Side-chain changes in a minibinder against an archaeal transcriptional regulator

The target was an Lrp/AsnC family transcriptional regulator from a Candidatus Woesearchaeota archaeon: MDARPTFSTIKESDLKILSELRDNSRQTLAEISRKTRISISTVYDRIKFHENDLIKRNTCMIDFQKLGYGIRTSILASANEKDEFRKFAKGHPNINSAFEIDNDFNFLLDCVFPNMSDCRDFVENLEKNGVEKSQVHYIIDEVKVESFMSAKSENKISETKKEEREKAVQTN

The starting design was a helical minibinder of 74 residues: SKREARQREELKRFGAFMMPALQQVRSGQISARVFKRAFEIYRQMADLSEEVLAEDPELQQQYAAAEAQYRRLQ

Here is the predicted structure of the unmutated complex.
């Protein structure tokens, strides 16, 4: 029985492999191996080691607008009874993500709806179910989503720095 | 009514967002695609709030200006 998990169970190679999975988890082990310069057997072993722990689960990103869900919102809510609201939020099909937060509003909801009418019905239902106040923010455009530690973002930064170094060397 | 008060506040807040966006799309600071998506949300909001919109000339002016810009981008 582990008394205390530590950073010593996470290797530097793990971060490189995770970054590639964050970009595209459908890549082959060979593709990840080439990009990270880590052996295929090591890539396999490290992914396997982290499954259902550091890698909580595997999912995909969906273009909800193409599925007919044209309204996406960020909703701040002040719930009077937090435990009851947590249960409500966990079970509600229109809530994609819910976070308990600090200060005047105690929950932040990422919600997806097919239309404005459904969105308004949801907000009215919140008020009927113990939400003292809410603030709805309509998502106009997805500038960057699910990109933290993605190899695509890291590759872009790394390529810029590489180009700067190559230009400096070539001009000498 | 409470429902009408909420509708008015939503239109007021979104209209306040749309007016700068209208100028930003004209200047090229935001793309036509982004402006059109914002307007499509605004239109749905307005369609569900026709009575509130009809009673408020300032909201009508804001919506009409945004609609005119949307038509120019089509």
């Amino acid at each position: 029985m582990d008394a205390r998990p530590t950073f010593s169970t996470i290797k530097e190679s793990d971060l490189k492999i995770l970054s590639e999975l964050r970009d595209n988890s459908r890549q082959t082990l060979a593709e990840i191996s080439r990009k990270t310069r880590i052996s295929i057997s090591t890539v396999y072993d490290r992914i396997k080691f982290h499954e259902n722990d550091l890698i909580k689960r595997n999912t995909c990103m969906i273009d909800f607008q193409k599925l007919g869900y044209g309204i996406r919102t960020s909703i701040l809510a002040s719930a009077n009874e937090k435990d009851e609201f947590r249960k409500f939020a966990k079970g509600h099909p229109n809530i994609n993500s819910a976070f308990e937060i600090d200060n005047d509003f105690n929950f932040l909801l990422d919600c997806v709806f097919p239309n404005m009418s459904d969105c308004r019905d949801f907000v009215e239902n919140l008020e009927k179910n113990g939400v003292e106040k809410s603030q709805v923010h309509y998502i106009i455009d997805e500038v960057k989503v699910e990109s933290f530690m993605s190899a695509k973002s890291e590759n872009k930064i790394s390529e810029t720095k590489k180009e700067e170094r190559e230009k400096a060397v070539q001009t000498n | 009514s409470k429902r009408e008060a909420r509708q008015r506040e939503e239109l007021k807040r979104f209209g306040a967002f749309m007016m700068p966006a209208l100028q930003q799309v004209r200047s090229g600071q935001i793309s036509a695609r982004v402006f059109k998506r914002a307007f499509e949300i605004y239109r749905q909001m307005a369609d569900l709030s026709e009575e509130v919109l009809a009673e408020d000339p300032e909201l009508q002016q804001q919506y009409a200006a945004a609609e005119a810009q949307y038509r120019r981008l089509q």

The binder's first two helices lay across a site comprising the target's helical stretch from Met116 to Lys128, a strand bearing Tyr138, the following loop with Ile140 and Asp141, and nearby Gln65. All structures and binding outcomes here were computed, and none was measured. Each mutant was made from the best design so far, the incumbent, and compared with it.

Mutant 1. Val34Thr/Met45His altered helix 2, where Val34 rested against target Asp141, and Met45 lay on target Met116 and Tyr138 while its backbone hydrogen-bonded to Arg120. The predicted effect was negative. Thr34 only grazed the target, His45 kept methionine's partners, and binder Glu10 lost its salt bridge to Arg120. More polar side chains may have suited these packing positions poorly, though neither change was tested alone.

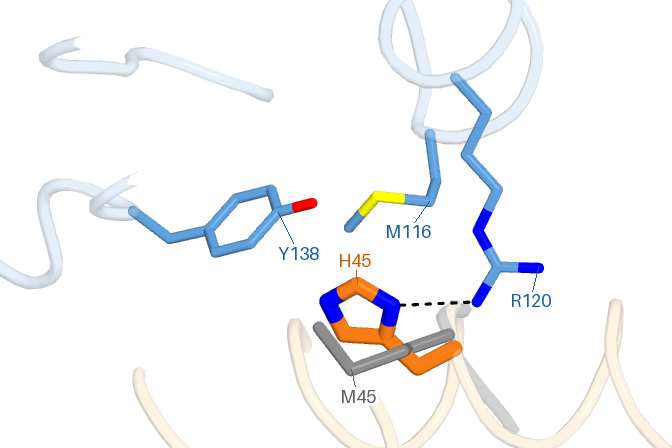
Met45His beside target Met116, Arg120 and Tyr138, with the old side chain gray, the new one orange and target residues blue. Throughout, dashed lines are the polar contacts of just the one model drawn; the discussion ignores those that don't recur across predictions.

Mutant 2. Arg6Tyr replaced a helix 1 arginine that formed a salt bridge with target Glu127. The mutant ranked about level with the incumbent and was not kept. Tyr6 leaned on target Val123 instead, so nonpolar contact may have offset the lost charge pair.

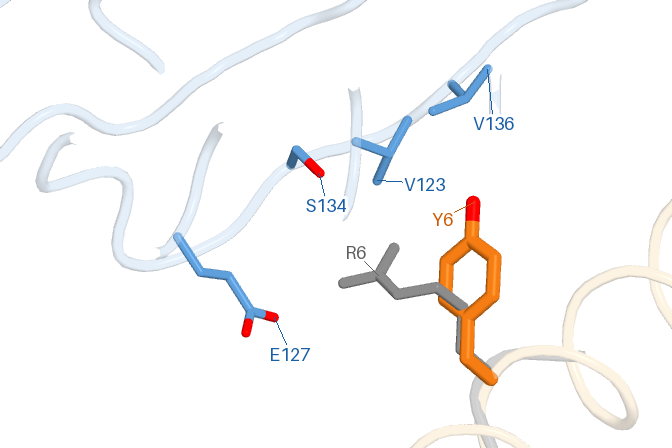
Arg6Tyr with target Val123, Glu127, Ser134 and Val136.

Mutant 3. Arg3His/Arg6Glu/Ala38Arg replaced the helix 1 arginines paired with target Glu124 and Glu127, along with a helix 2 alanine lying against target Ile140. Together they were predicted to diminish binding. His3 hardly reached Glu124, Glu6 made no lasting contact, and Arg38 still met Ile140, which binder Phe14 no longer did. Losing the salt bridges and placing an acid near an acidic surface plausibly hurt, as might the added bulk at 38.

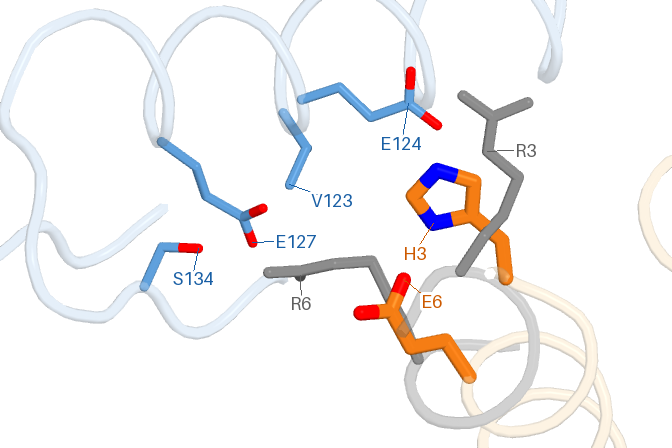
Arg6Glu and Arg3His with target Val123, Glu124, Glu127 and Ser134.

Mutant 4. Arg13Gln changed a helix 1 residue that only brushed target Gln135, Val136 and His137. The predicted effect was neutral, and the incumbent stayed. Gln13 had no stable partner, suggesting that the arginine's glancing contact had contributed little.

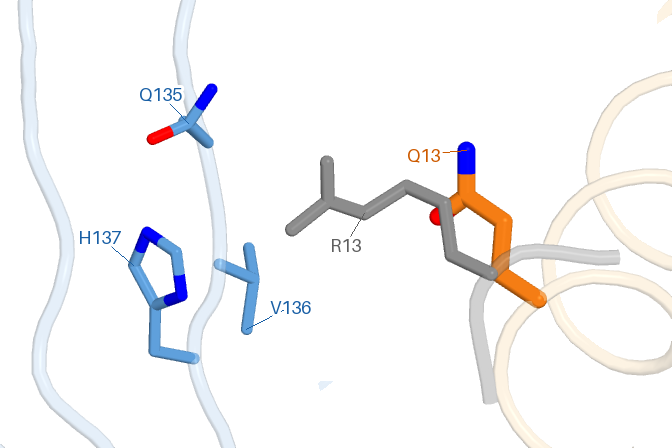
Arg13Gln near target Gln135, Val136 and His137.

Mutant 5. Arg13Gln/Gln69Glu removed the same glancing arginine and added an acid in helix 4, where Gln69 had no regular contact with the target. The ranking was essentially unchanged, and neither change was retained. Neither new residue engaged the target, which probably explained the tolerance for altered charge.

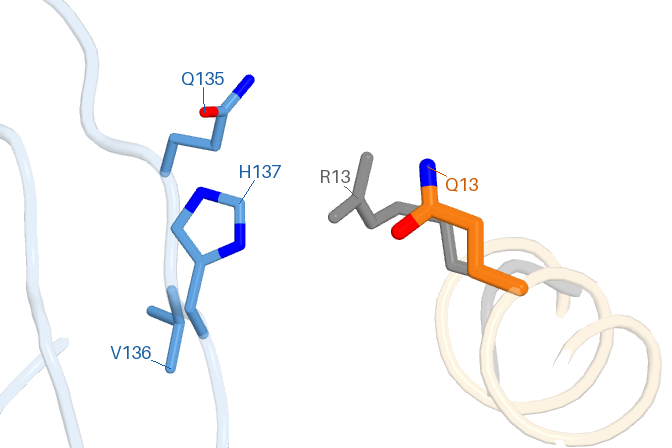
Arg13Gln in the double mutant, near target Gln135, Val136 and His137.

Mutant 6. Ile41Leu moved the branch point of a helix 2 side chain that sat against target Tyr138. Predicted binding held steady, so Ile41 remained. Leu41 contacted target Ile140 instead, while binder Phe14 lost touch with that residue. One hydrophobic arrangement apparently served about as well as the other.

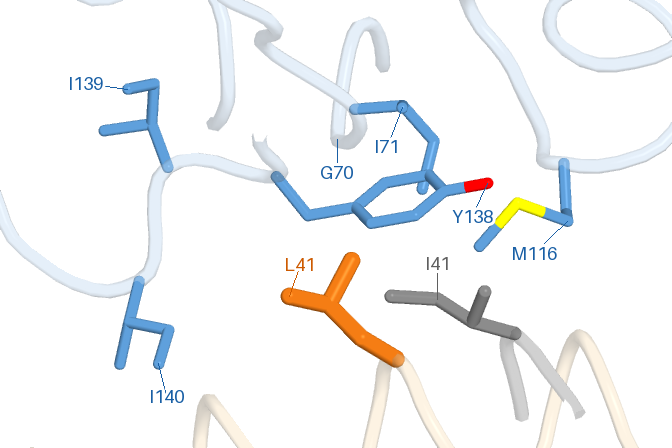
Ile41Leu among target Ile71, Met116, Tyr138 and Ile140.

Mutant 7. Gln7Trp put a large aromatic group in helix 1, where glutamine had just skimmed target Arg120. This was predicted to boost binding, and the mutant became the incumbent. Trp7 lay across target Arg120, Val123 and Glu124 and hydrogen-bonded to Glu124. Binder Arg3 also settled against Glu124, although Glu10 lost its salt bridge to Arg120. An indole can cover valine and the aliphatic stems of charged residues while donating a hydrogen bond, a likely reason it suited this mixed surface.

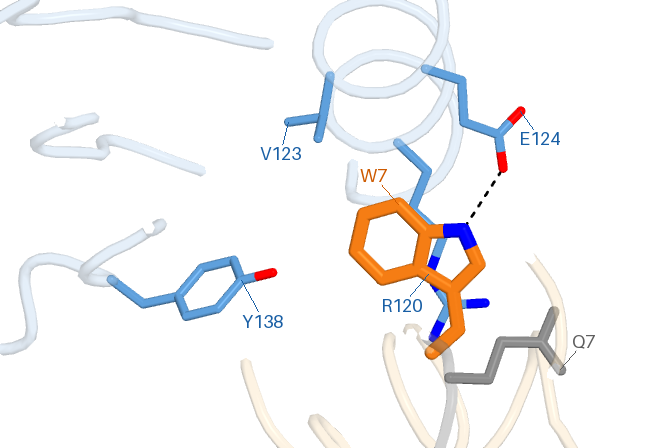
Gln7Trp with target Arg120, Val123, Glu124 and Tyr138.

Mutant 8. Phe17Tyr added a hydroxyl to a helix 1 ring resting on target Ile140. It ranked neither higher nor lower and was set aside. Tyr17 kept the same contact, so the ring presumably did the work in both versions.

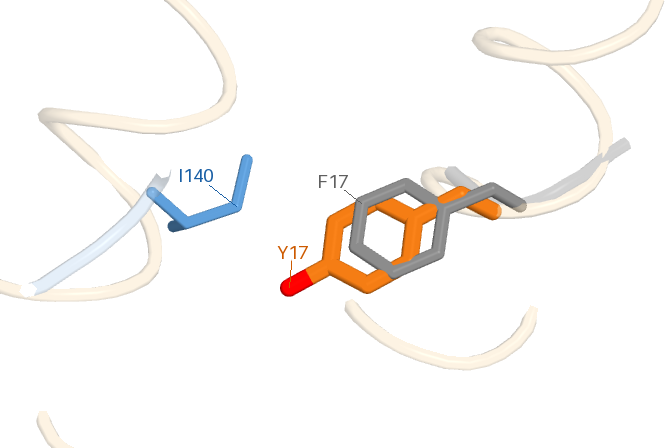
Phe17Tyr against target Ile140.

Mutant 9. Ala21Leu/Ser27Ala/Arg37Lys changed two helix 1 residues without steady target contacts, plus a helix 2 arginine that lay against and hydrogen-bonded to target Gln65. The predicted effect was positive, and all three were carried forward. Lys37 kept the bond to Gln65, added one to the backbone of target Gly70 and packed against Ile140. Leu21 grazed Ile140, while Ala27 stayed clear of the target. Elsewhere in the binder, Glu10 regained Arg120 and leaned on Tyr138, and Val34 reached Ile140, but Phe14 lost Ile140 and Ser49 lost its hydrogen bond to Arg120. A closer fit around the target loop may have helped, though no single change could be credited.

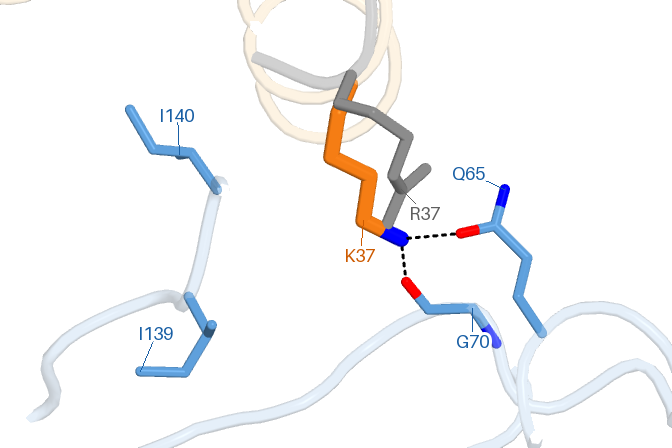
Arg37Lys with target Gln65, Gly70, Ile139 and Ile140.

Mutant 10. Lys2Ser shortened a residue at the start of helix 1 that had no persistent target contact. It made no appreciable difference to the ranking and was dropped. Ser2 was equally unengaged, as expected for a position outside the interface.

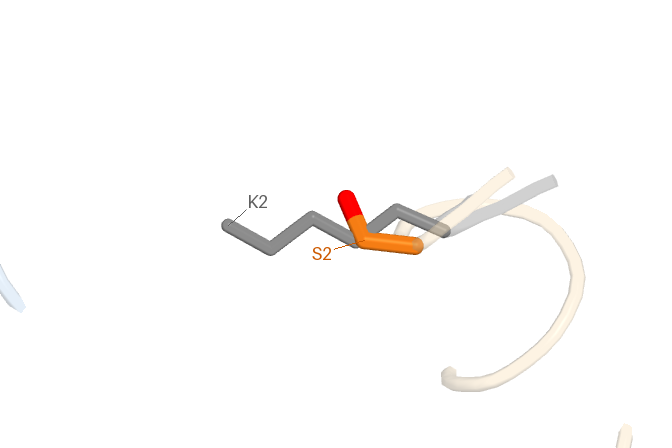
Lys2Ser, with no target residue close enough to be drawn.

Mutant 11. Trp7Ile substituted a branched aliphatic residue for the indole that covered target Arg120, Val123 and Glu124 and hydrogen-bonded to Glu124. The mutant ranked lower. Ile7 made only a faint contact with Arg120. Binder Arg3 lost its packing on Glu124, Leu48 its packing on Arg120, and Arg6 a hydrogen bond to target Ser134, although Ser49 recovered its bond to Arg120. Hydrophobicity alone seemed insufficient: isoleucine lacked both the indole's reach and its hydrogen bond donor.

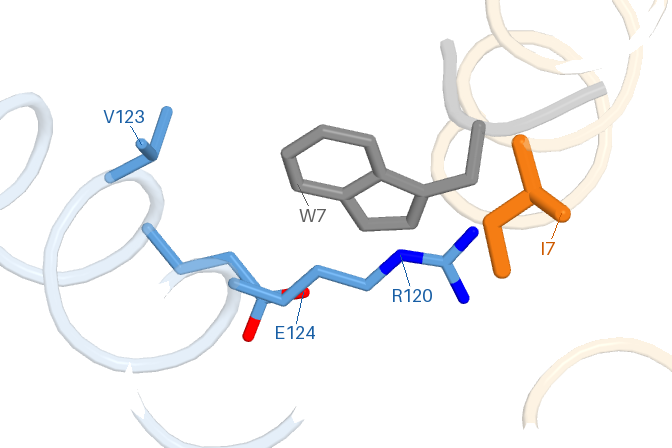
Trp7Ile with target Arg120, Val123 and Glu124.

Mutant 12. Trp7Tyr/Arg33His exchanged the indole on the target helix for a smaller ring and replaced a helix 2 arginine salt-bridged to target Asp141. The predicted effect was strongly negative. Tyr7 still lay on Arg120 and hydrogen-bonded to Glu124 but no longer covered Val123, and His33 offered Asp141 only a hydrogen bond. Binder Val34 lost Ile140 and Asp141, and Arg6 lost Ser134. Loosening both ends of the interface could have caused the drop, but the share of each change was unknown.

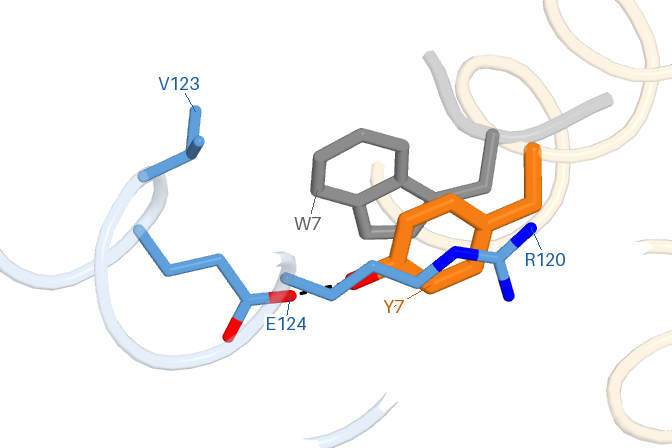
Trp7Tyr with target Arg120, Val123 and Glu124.

Mutant 13. Arg3His/Glu10Leu/Ile41Thr altered three contacting residues. Arg3 lay against target Glu124, Glu10 paired with target Arg120 and both touched and hydrogen-bonded to Tyr138, and Ile41 also rested on Tyr138. The combination ranked far lower. No reliable bound arrangement emerged, so new contacts could not be assigned. Leucine cannot make glutamate's polar bonds and threonine offers less nonpolar surface than isoleucine, so disruption around Tyr138 was one possible cause.

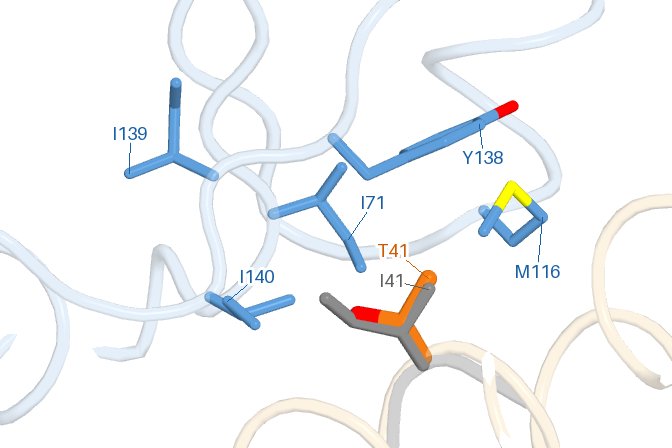
Ile41Thr, laid onto the earlier design's pose, with target Ile71, Met116, Tyr138 and Ile140.

Mutant 14. Glu10Asp/Leu22Ile shortened the helix 1 acid that engaged target Arg120 and Tyr138, and changed a leucine in the same helix with no steady target contact. The pair was predicted to boost binding and was adopted. Asp10 kept both the packing and the hydrogen bond with Tyr138 but gave up the salt bridge, while Ile22 remained off the interface. The contacts did not explain the gain, though they suggested that the bridge to Arg120 was dispensable.

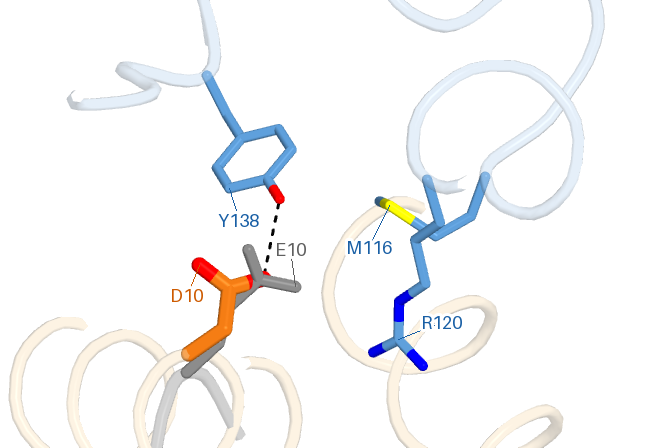
Glu10Asp with target Met116, Arg120 and Tyr138.

Mutant 15. Phe14Arg placed a charged side chain in helix 1, where the phenyl ring lay against target Tyr138. This was predicted to diminish binding sharply. Arg14 still contacted Tyr138, but binder Asp10 no longer packed against it. A flexible, charged group probably matched this largely nonpolar spot less well than a rigid ring.

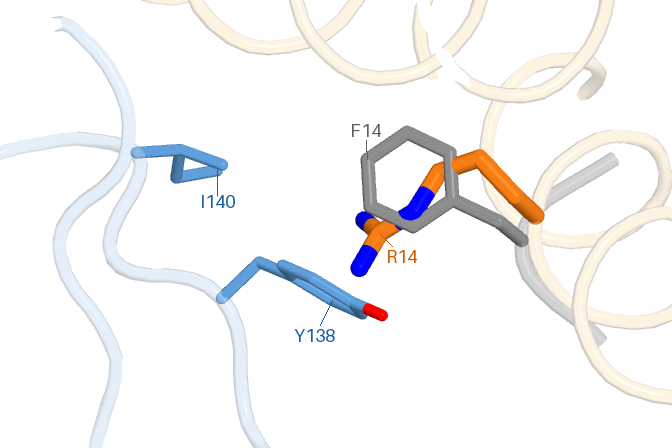
Phe14Arg with target Tyr138 and Ile140.

The best design was mutant 14, carrying Gln7Trp/Glu10Asp/Ala21Leu/Leu22Ile/Ser27Ala/Arg37Lys. It ranked far higher than the start, and its interface was predicted with confidence.

Its sequence was: SKREARWREDLKRFGAFMMPLIQQVRAGQISARVFKKAFEIYRQMADLSEEVLAEDPELQQQYAAAEAQYRRLQ

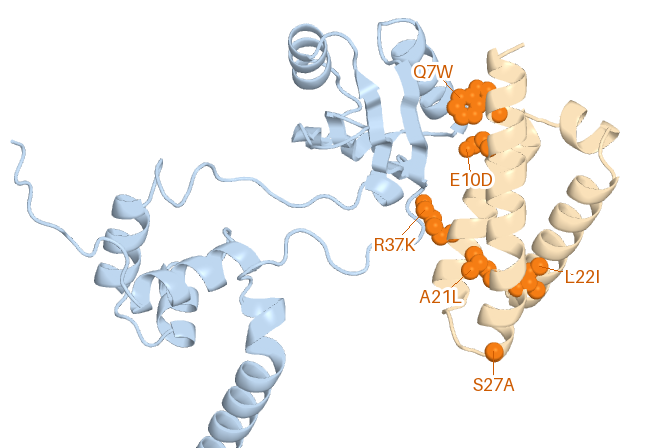
The final complex, with the target pale blue, the binder pale orange and side chains that differ from the start as orange spheres.

Against this target, the predictions favored tryptophan at binder position 7, spanning target Arg120, Val123 and Glu124 and hydrogen-bonding to Glu124. Around target Tyr138 and Ile140, they favored a mostly nonpolar face: phenylalanine at 14, phenylalanine or tyrosine at 17, and isoleucine or leucine at 41. Binder Val34, Ala38 and Met45 completed that face in the best design, with Gln44 and Leu48 meeting target Met116, although these were never varied alone.

The favored polar contacts were an acid at binder position 10 hydrogen-bonded to target Tyr138, Lys37 reaching target Gln65 and Gly70, and Arg33 paired with target Asp141, each judged only alongside other changes. Position 6 accepted arginine or tyrosine, and the changes tried at 2, 13 and 69 mattered little. The predictions argued most directly against isoleucine at 7 and arginine at 14. They also disfavored combinations that shrank Trp7 while removing Arg33, stripped the basic residues facing target Glu124 and Glu127, or put polar residues into the helix 2 packing face.